Side-chain swaps in a minibinder against a DUF503 protein

The target was a DUF503 domain-containing protein from Chloroflexota, possibly one domain of it: MIVSVCKLFLILPSRSLKDKRRIVRSLTEKAASRFRISVSEVDSNDVPAAAVIGMSSVSSESRHANSIIDRAIEFIQAERPDIEMMDVERETLTGF

The starting design was a 73-residue minibinder: MSEEYGISETQIKFAKMIAKKRNLYVVAVVYVDEDGEIVKDIIPAKDKEELERKLEELKSNPNVLNFLPISPQ

The site spanned a patch of target strands (Phe9, Ile11, Ala50, Val52 and Met86) bordered by acidic residues, and a loop including Asp46, Val47 and Pro48. The binder's first helix lay on the patch, and its second strand met the loop. All structures and effects on binding were computed, not measured. Each round applied swaps to the current lead, the best binder up to that point.

Round 1 made three helix swaps, Gln11→Leu, Lys13→Tyr and Phe14→Asp. On the target, the glutamine had touched Val47, the lysine Phe9 and Glu89, and the phenylalanine Phe9, Leu10, Ile11, Ala50 and Val52. Predicted affinity was lower, and no reliable pose emerged. Burying a charged aspartate on a nonpolar patch was a plausible cause, though not an isolated one.

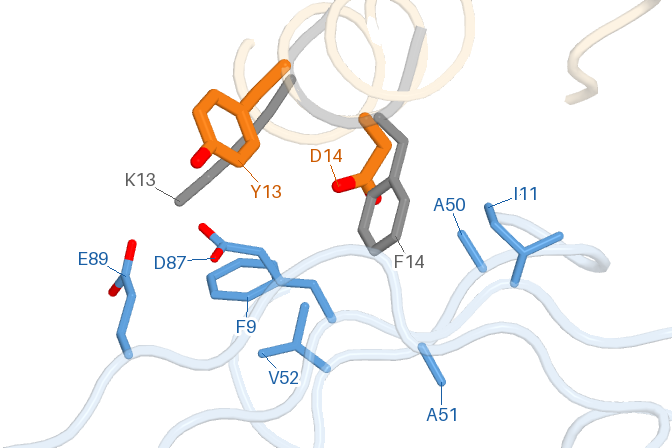
Phe14→Asp and Lys13→Tyr, overlaid on the earlier pose near target Phe9, Val52 and Glu89, with old side chains gray, new ones orange and target residues blue. Only one of the repeated predictions is pictured each time, with dashes for its possible hydrogen bonds; some don't hold up in repeat predictions, and the text doesn't count them.

Round 2 combined Ile18→Ser with Arg22→His. The isoleucine had rested on target Ile11 and Met86, and the arginine had formed a salt bridge with target Glu84. Predicted affinity was essentially unchanged, so the lead stood. The serine only grazed Met86, while the histidine hydrogen-bonded to Glu84. Binder Lys21 traded its bond to the Met86 backbone for a salt bridge with Glu84, perhaps compensating.

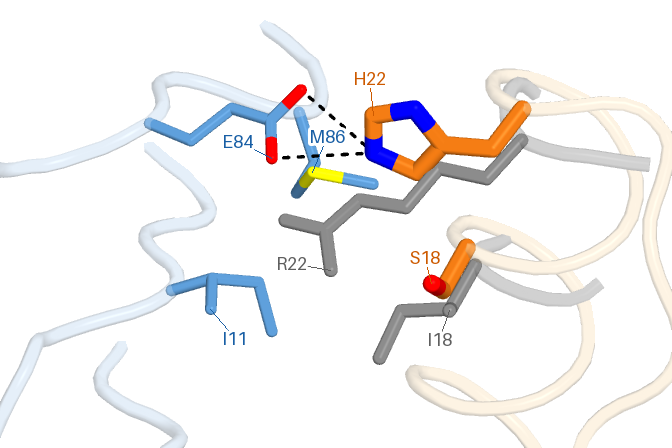
Arg22→His and Ile18→Ser beside target Ile11, Glu84 and Met86.

Round 3 introduced Lys21→Arg and Val29→Ala. The lysine had lain against target Met86 and hydrogen-bonded to its backbone; the valine had no stable target contact. The calculation favored the pair, which became the current lead. The arginine kept both interactions, and the alanine stayed off the interface. Binder Thr10 gained a hydrogen bond to target Asp43 and binder Lys13 a salt bridge to target Asp87, while binder Ile18 left Met86. The helix may have settled differently, but neither swap could be credited alone.

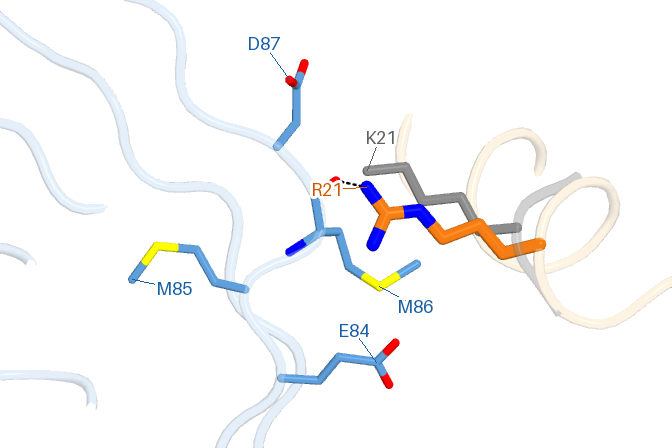
Lys21→Arg beside target Glu84, Met85, Met86 and Asp87.

Round 4 tested Lys40→Asn in the second strand. The lysine had engaged target Asp46 through packing, a salt bridge and a backbone-to-backbone hydrogen bond. The result was a predicted loss. Asparagine retained the packing and backbone bond but replaced the salt bridge with a neutral hydrogen bond, apparently a poor exchange in this particular lead.

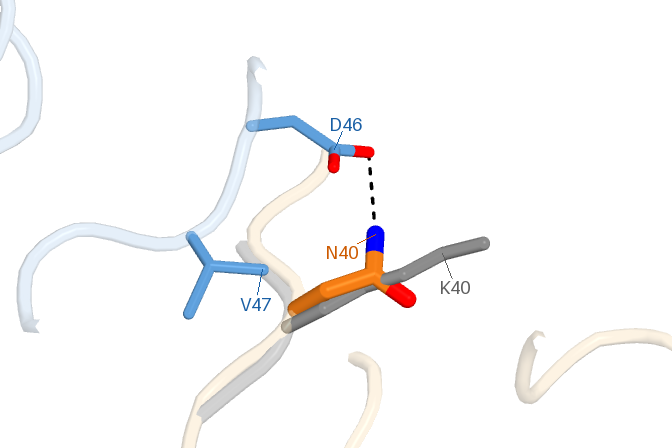
Lys40→Asn beside target Asp46 and Val47.

Round 5 applied Ser60→Ala in the second helix, where the serine had no lasting target contact. Predicted affinity held level, and the swap was not kept. The alanine was likewise outside the interface, which probably explained the indifference.

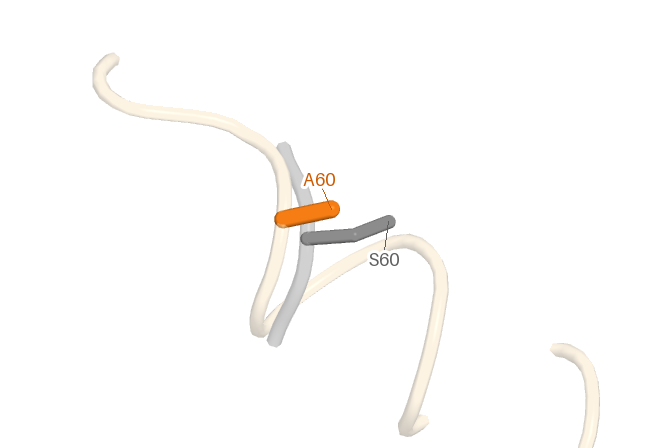
Ser60→Ala, with no target residue near enough to be drawn.

Round 6 brought together Gln11→Asn, Phe14→Ile and Ala28→Ile. In this lead only the phenylalanine had steady contacts, across the target patch from Phe9 to Val52. Predicted affinity was higher, and all three swaps were carried forward. The asparagine hydrogen-bonded to target Ser44, Ile14 touched only target Ala50, and Ile28 did not engage the target. Binder Lys13 lost its bridge to target Asp87, and binder Arg21 its bond to the target Met86 backbone. Smaller side chains may have seated the helix better, although the contacts alone did not explain the gain.

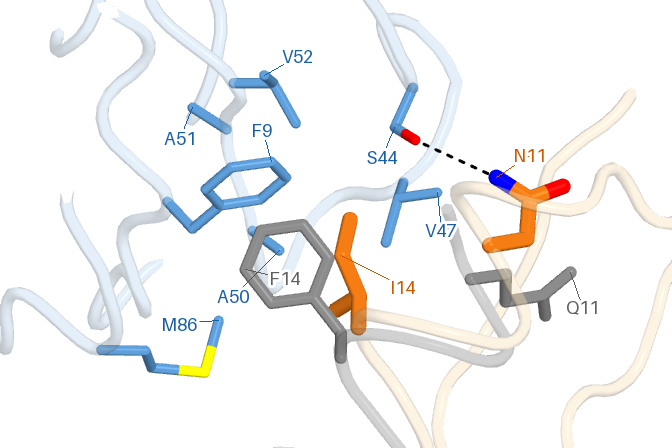
Phe14→Ile and Gln11→Asn near target Phe9, Ser44, Val47 and Ala50.

Round 7 comprised Lys13→Tyr, Arg21→Lys and Arg22→Ala. The lysine had touched target Phe9 and paired with Glu89; both arginines had paired with target Glu84, and Arg21 also rested on Met86. The calculation showed no clear preference, leaving the lead in place. The tyrosine kept the Phe9 contact and hydrogen-bonded to target Asp87, Lys21 preserved its predecessor's contacts, and the alanine made none. A single positive partner for Glu84 seemed sufficient.

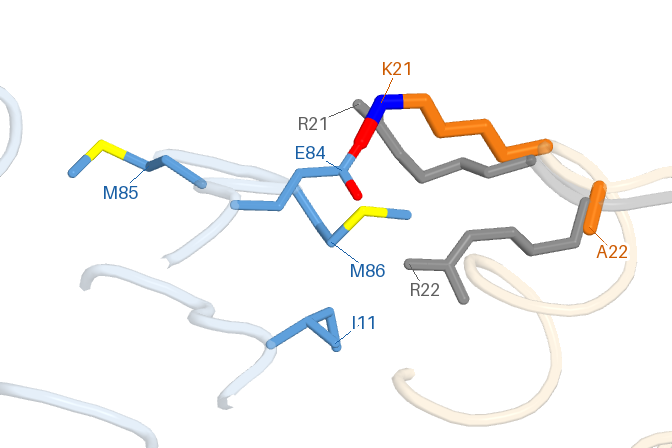
Arg21→Lys and Arg22→Ala near target Glu84, Met85 and Met86.

Round 8 paired Ile14→Tyr with Ile38→Tyr. The first isoleucine had contacted target Ala50, and the second had only brushed target Leu17 and Asp46. This variant was disfavored by the calculation. Tyr38 remained marginal, but Tyr14 covered the nonpolar patch and hydrogen-bonded to the backbone of target Leu10 and Ala51. Binder Asn11 lost its bond to target Ser44, so the ring may have shifted the helix. A broader footprint did not ensure higher predicted affinity.

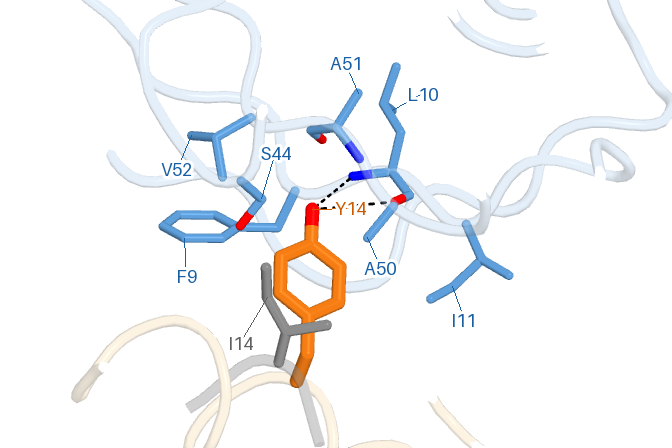
Ile14→Tyr among target Phe9, Leu10, Ile11, Ala50, Ala51 and Val52.

Round 9 examined Ile18→Val, shortening a side chain that lay on target Ile11. Predicted affinity barely moved, and the lead was retained. Valine made the same contact, suggesting that the extra carbon was dispensable. Binder Arg21 gained a bond to the target Met85 backbone, while binder Asn11 lost its bond to target Ser44.

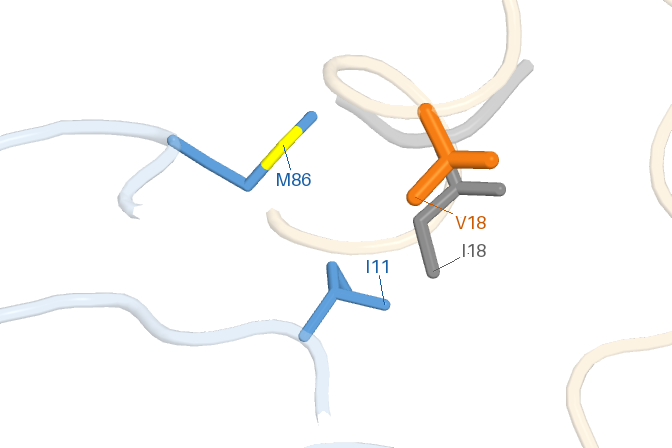
Ile18→Val beside target Ile11 and Met86.

Round 10 made the swaps Lys13→Asn and Val39→Met. The lysine had contacted target Phe9 and Glu89, and the valine target Leu17 and Pro48. A large predicted loss followed, with no dependable pose. Asparagine lacks the reach and charge of lysine, and methionine may have been too long for the valine's space; either could have been responsible.

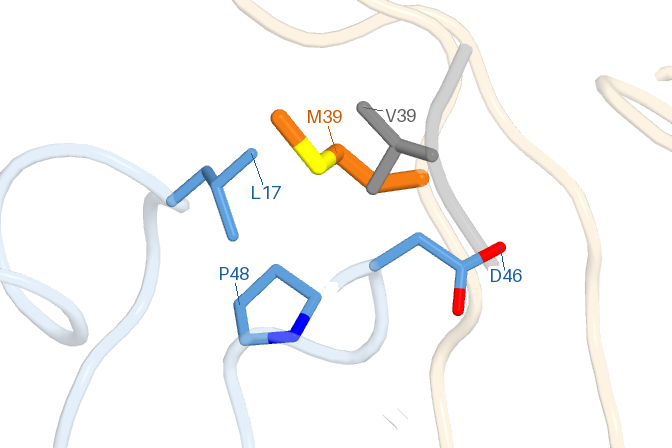
Val39→Met near target Leu17, Asp46 and Pro48.

Round 11 changed the same positions, with the same prior contacts, by Lys13→Ala and Val39→Ile. Predicted affinity was lower. The isoleucine preserved the packing on target Leu17 and Pro48, whereas the alanine reached neither target Phe9 nor Glu89. Truncating position 13 was therefore the likelier cause, though it was not tested alone.

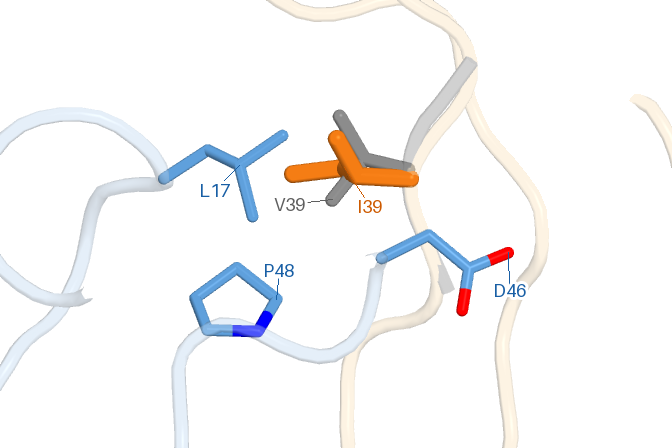
Val39→Ile near target Leu17, Asp46 and Pro48.

Round 12 combined Asn11→Gln and Glu37→Arg. The asparagine had hydrogen-bonded to target Ser44, and the glutamate had touched target Leu17 and formed a salt bridge with target Arg21. The calculation disfavored the pair. Glutamine bonded to target Asp46 instead and touched Val47, while the new arginine scarcely reached Leu17. Replacing a salt bridge with like charges offered a reasonable, unproven explanation.

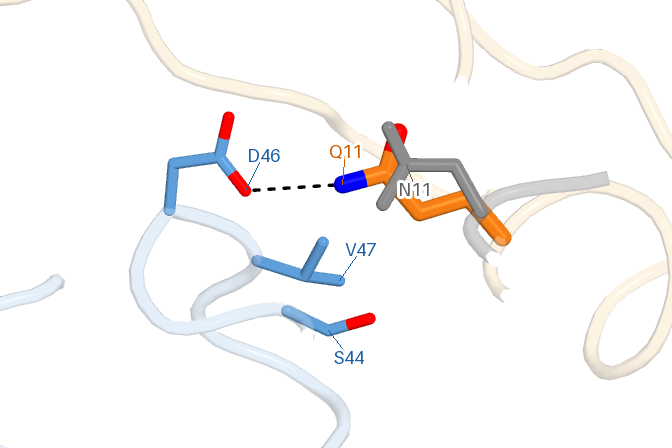
Asn11→Gln beside target Ser44, Asp46 and Val47.

Round 13 joined Thr10→Tyr to Asn11→Gln. The threonine had packed against and hydrogen-bonded to target Asp43, and the asparagine had bonded to target Ser44. Predicted affinity was much lower. The tyrosine spread over target Lys7, Phe9, Asp43 and Val52 and bonded to Lys7, while glutamine again turned to target Asp46 and Val47. Both original hydrogen bonds were gone, suggesting that short polar residues fitted here better.

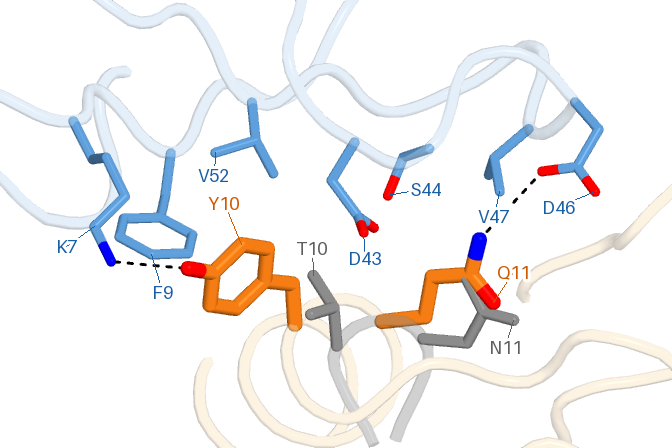
Thr10→Tyr and Asn11→Gln near target Lys7, Phe9, Asp43, Ser44 and Asp46.

Round 14 introduced Lys13→Phe, Ile14→Ala and Asp35→Gly. On the target, the lysine had contacted Phe9 and Glu89, the isoleucine Ala50, and the aspartate, from a binder loop, had paired with Lys18. The calculation strongly disfavored the set and could not place the binder reliably. Removing salt bridges at both ends of the site along with central packing was probably too much, but the shares could not be separated.

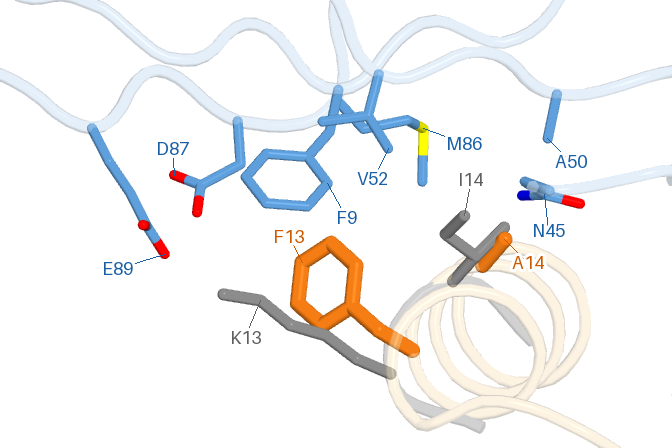
Ile14→Ala and Lys13→Phe near target Phe9, Ala50, Val52 and Glu89.

Round 15 tested Tyr31→Arg with Lys40→Tyr. The tyrosine had no consistent target contact, and the lysine held its salt bridge, packing and backbone bond with target Asp46. There was neither a predicted gain nor a loss, and the swaps were dropped. Arg31 stayed clear of the target, while Tyr40 kept the backbone bond and lay on Asp46 and Val47. Binder Asn11 also reached those two target residues, and binder Arg21 regained the target Met86 backbone, possibly offsetting the missing salt bridge.

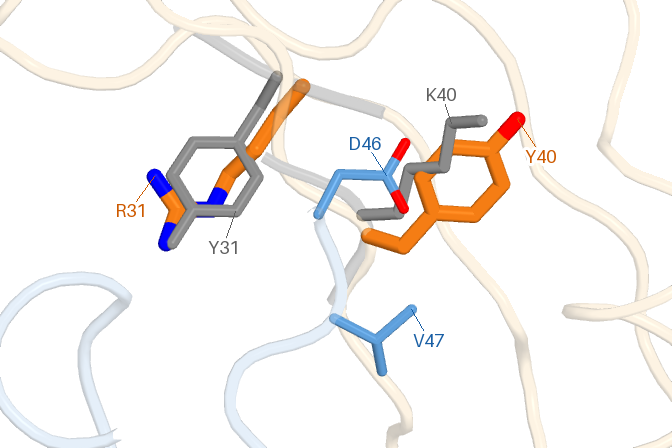
Lys40→Tyr and Tyr31→Arg, with target Asp46 and Val47.

Round 16 returned to Lys40→Asn, again replacing the lysine paired with target Asp46. It produced a predicted gain and became the current lead. As in round 4, asparagine kept the packing and backbone bond and added a hydrogen bond to Asp46. Binder Asn11, absent in round 4, now also bonded to Asp46 and touched target Val47, and binder Arg21 bonded to the target Met86 backbone. The opposite outcomes suggested a dependence on the round 6 swaps, perhaps with both asparagines sharing the aspartate.

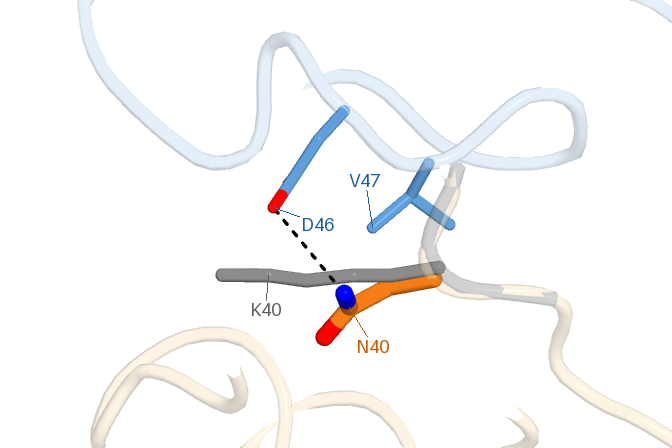
Lys40→Asn next to target Asp46 and Val47.

Round 17 paired Ile18→Val with Leu65→Lys. The isoleucine had been touching target Ile11 and Met86, while the leucine, in the third strand, had no steady target contact. The pair was favored by the calculation and carried forward. Valine kept only the Ile11 contact, and the lysine made none. Binder Ile14 reached target Phe9, and binder Arg21 added a bond to the target Met85 backbone. Since Ile18→Val alone had been neutral in round 9, the gain may have depended on Lys65 or on the newly present Asn40.

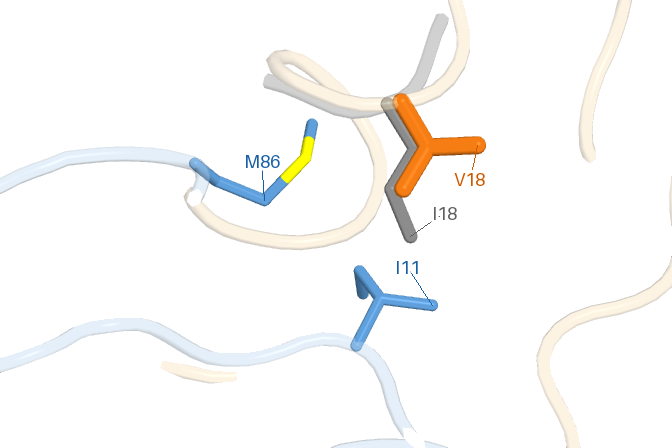
Ile18→Val next to target Ile11 and Met86.

Round 18 applied Met17→Leu and Val27→Ile. The methionine had spanned target Phe9, Met86 and Asp87, and the valine lay outside the interface. Predicted affinity was about the same, so the lead stayed. Leucine touched only Met86, and Ile27 made no steady contact. Binder Val18 reached Met86 and binder Lys13 paired with Asp87, which may have covered the shortfall.

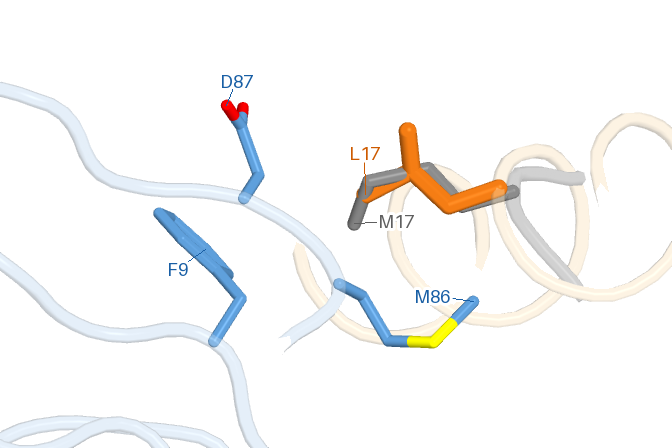
Met17→Leu beside target Phe9, Met86 and Asp87.

Round 19 combined Asn11→Asp and Ile14→Leu. The asparagine had bonded to target Ser44 and Asp46 and touched Val47, while the isoleucine rested on target Phe9 and Ala50. The predicted loss was large. Leucine reproduced the isoleucine's contacts, but the aspartate kept only Ser44, and binder Asn40 lost its packing and side-chain bond to Asp46. Repulsion between the new aspartate and target Asp46 was the likelier cause, although the swaps were not separated.

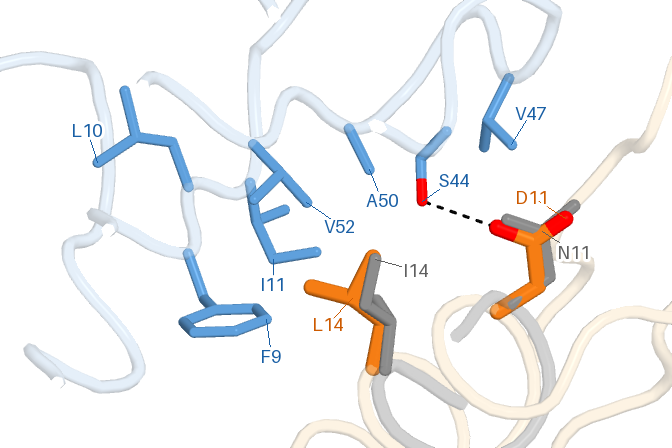
Ile14→Leu and Asn11→Asp near target Phe9, Ser44, Val47 and Ala50.

The best design was the round 17 lead, carrying Gln11→Asn, Phe14→Ile, Ile18→Val, Lys21→Arg, Ala28→Ile, Val29→Ala, Lys40→Asn and Leu65→Lys. It had a confidently modelled interface and much higher predicted affinity than the start.

Its sequence was: MSEEYGISETNIKIAKMVAKRRNLYVVIAVYVDEDGEIVNDIIPAKDKEELERKLEELKSNPNVKNFLPISPQ

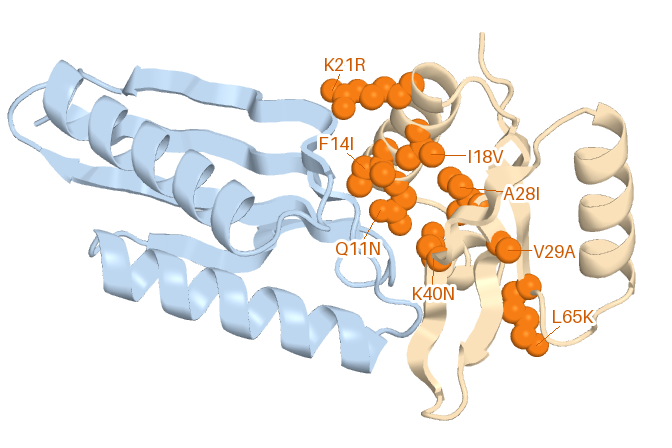
The final complex, with the target pale blue, the binder pale orange and side chains that differ from the start as orange spheres.

Overall, the predictions favored a helix presenting moderate nonpolar side chains, binder Ile14, Met17 and Val18, to target Phe9, Ile11, Ala50 and Met86, with some latitude at 17 and 18. At the target loop they favored short, neutral hydrogen-bonding residues: binder Thr10 for Asp43, Asn11 for Ser44 and Asp46, and Asn40 for Asp46, the last helping only in a lead that already had Asn11. Binder Val39 supplied compact packing on target Leu17 and Pro48.

Around this core, the favored designs matched charges. Binder Lys13 and Arg21 faced target Glu89 and Glu84, and binder Asp35 and Glu37 faced target Lys18 and Arg21. Tyrosine was tolerated at binder position 13 in one combination, and binder Arg22 appeared dispensable. The predictions argued against an acid at binder position 11 or 14, tyrosine at 10 or 14, a short residue at 13, alanine at 14, enlargement at 39, and removal of the acids at 35 and 37. Each of these cautions came from combined swaps and so remained an inference.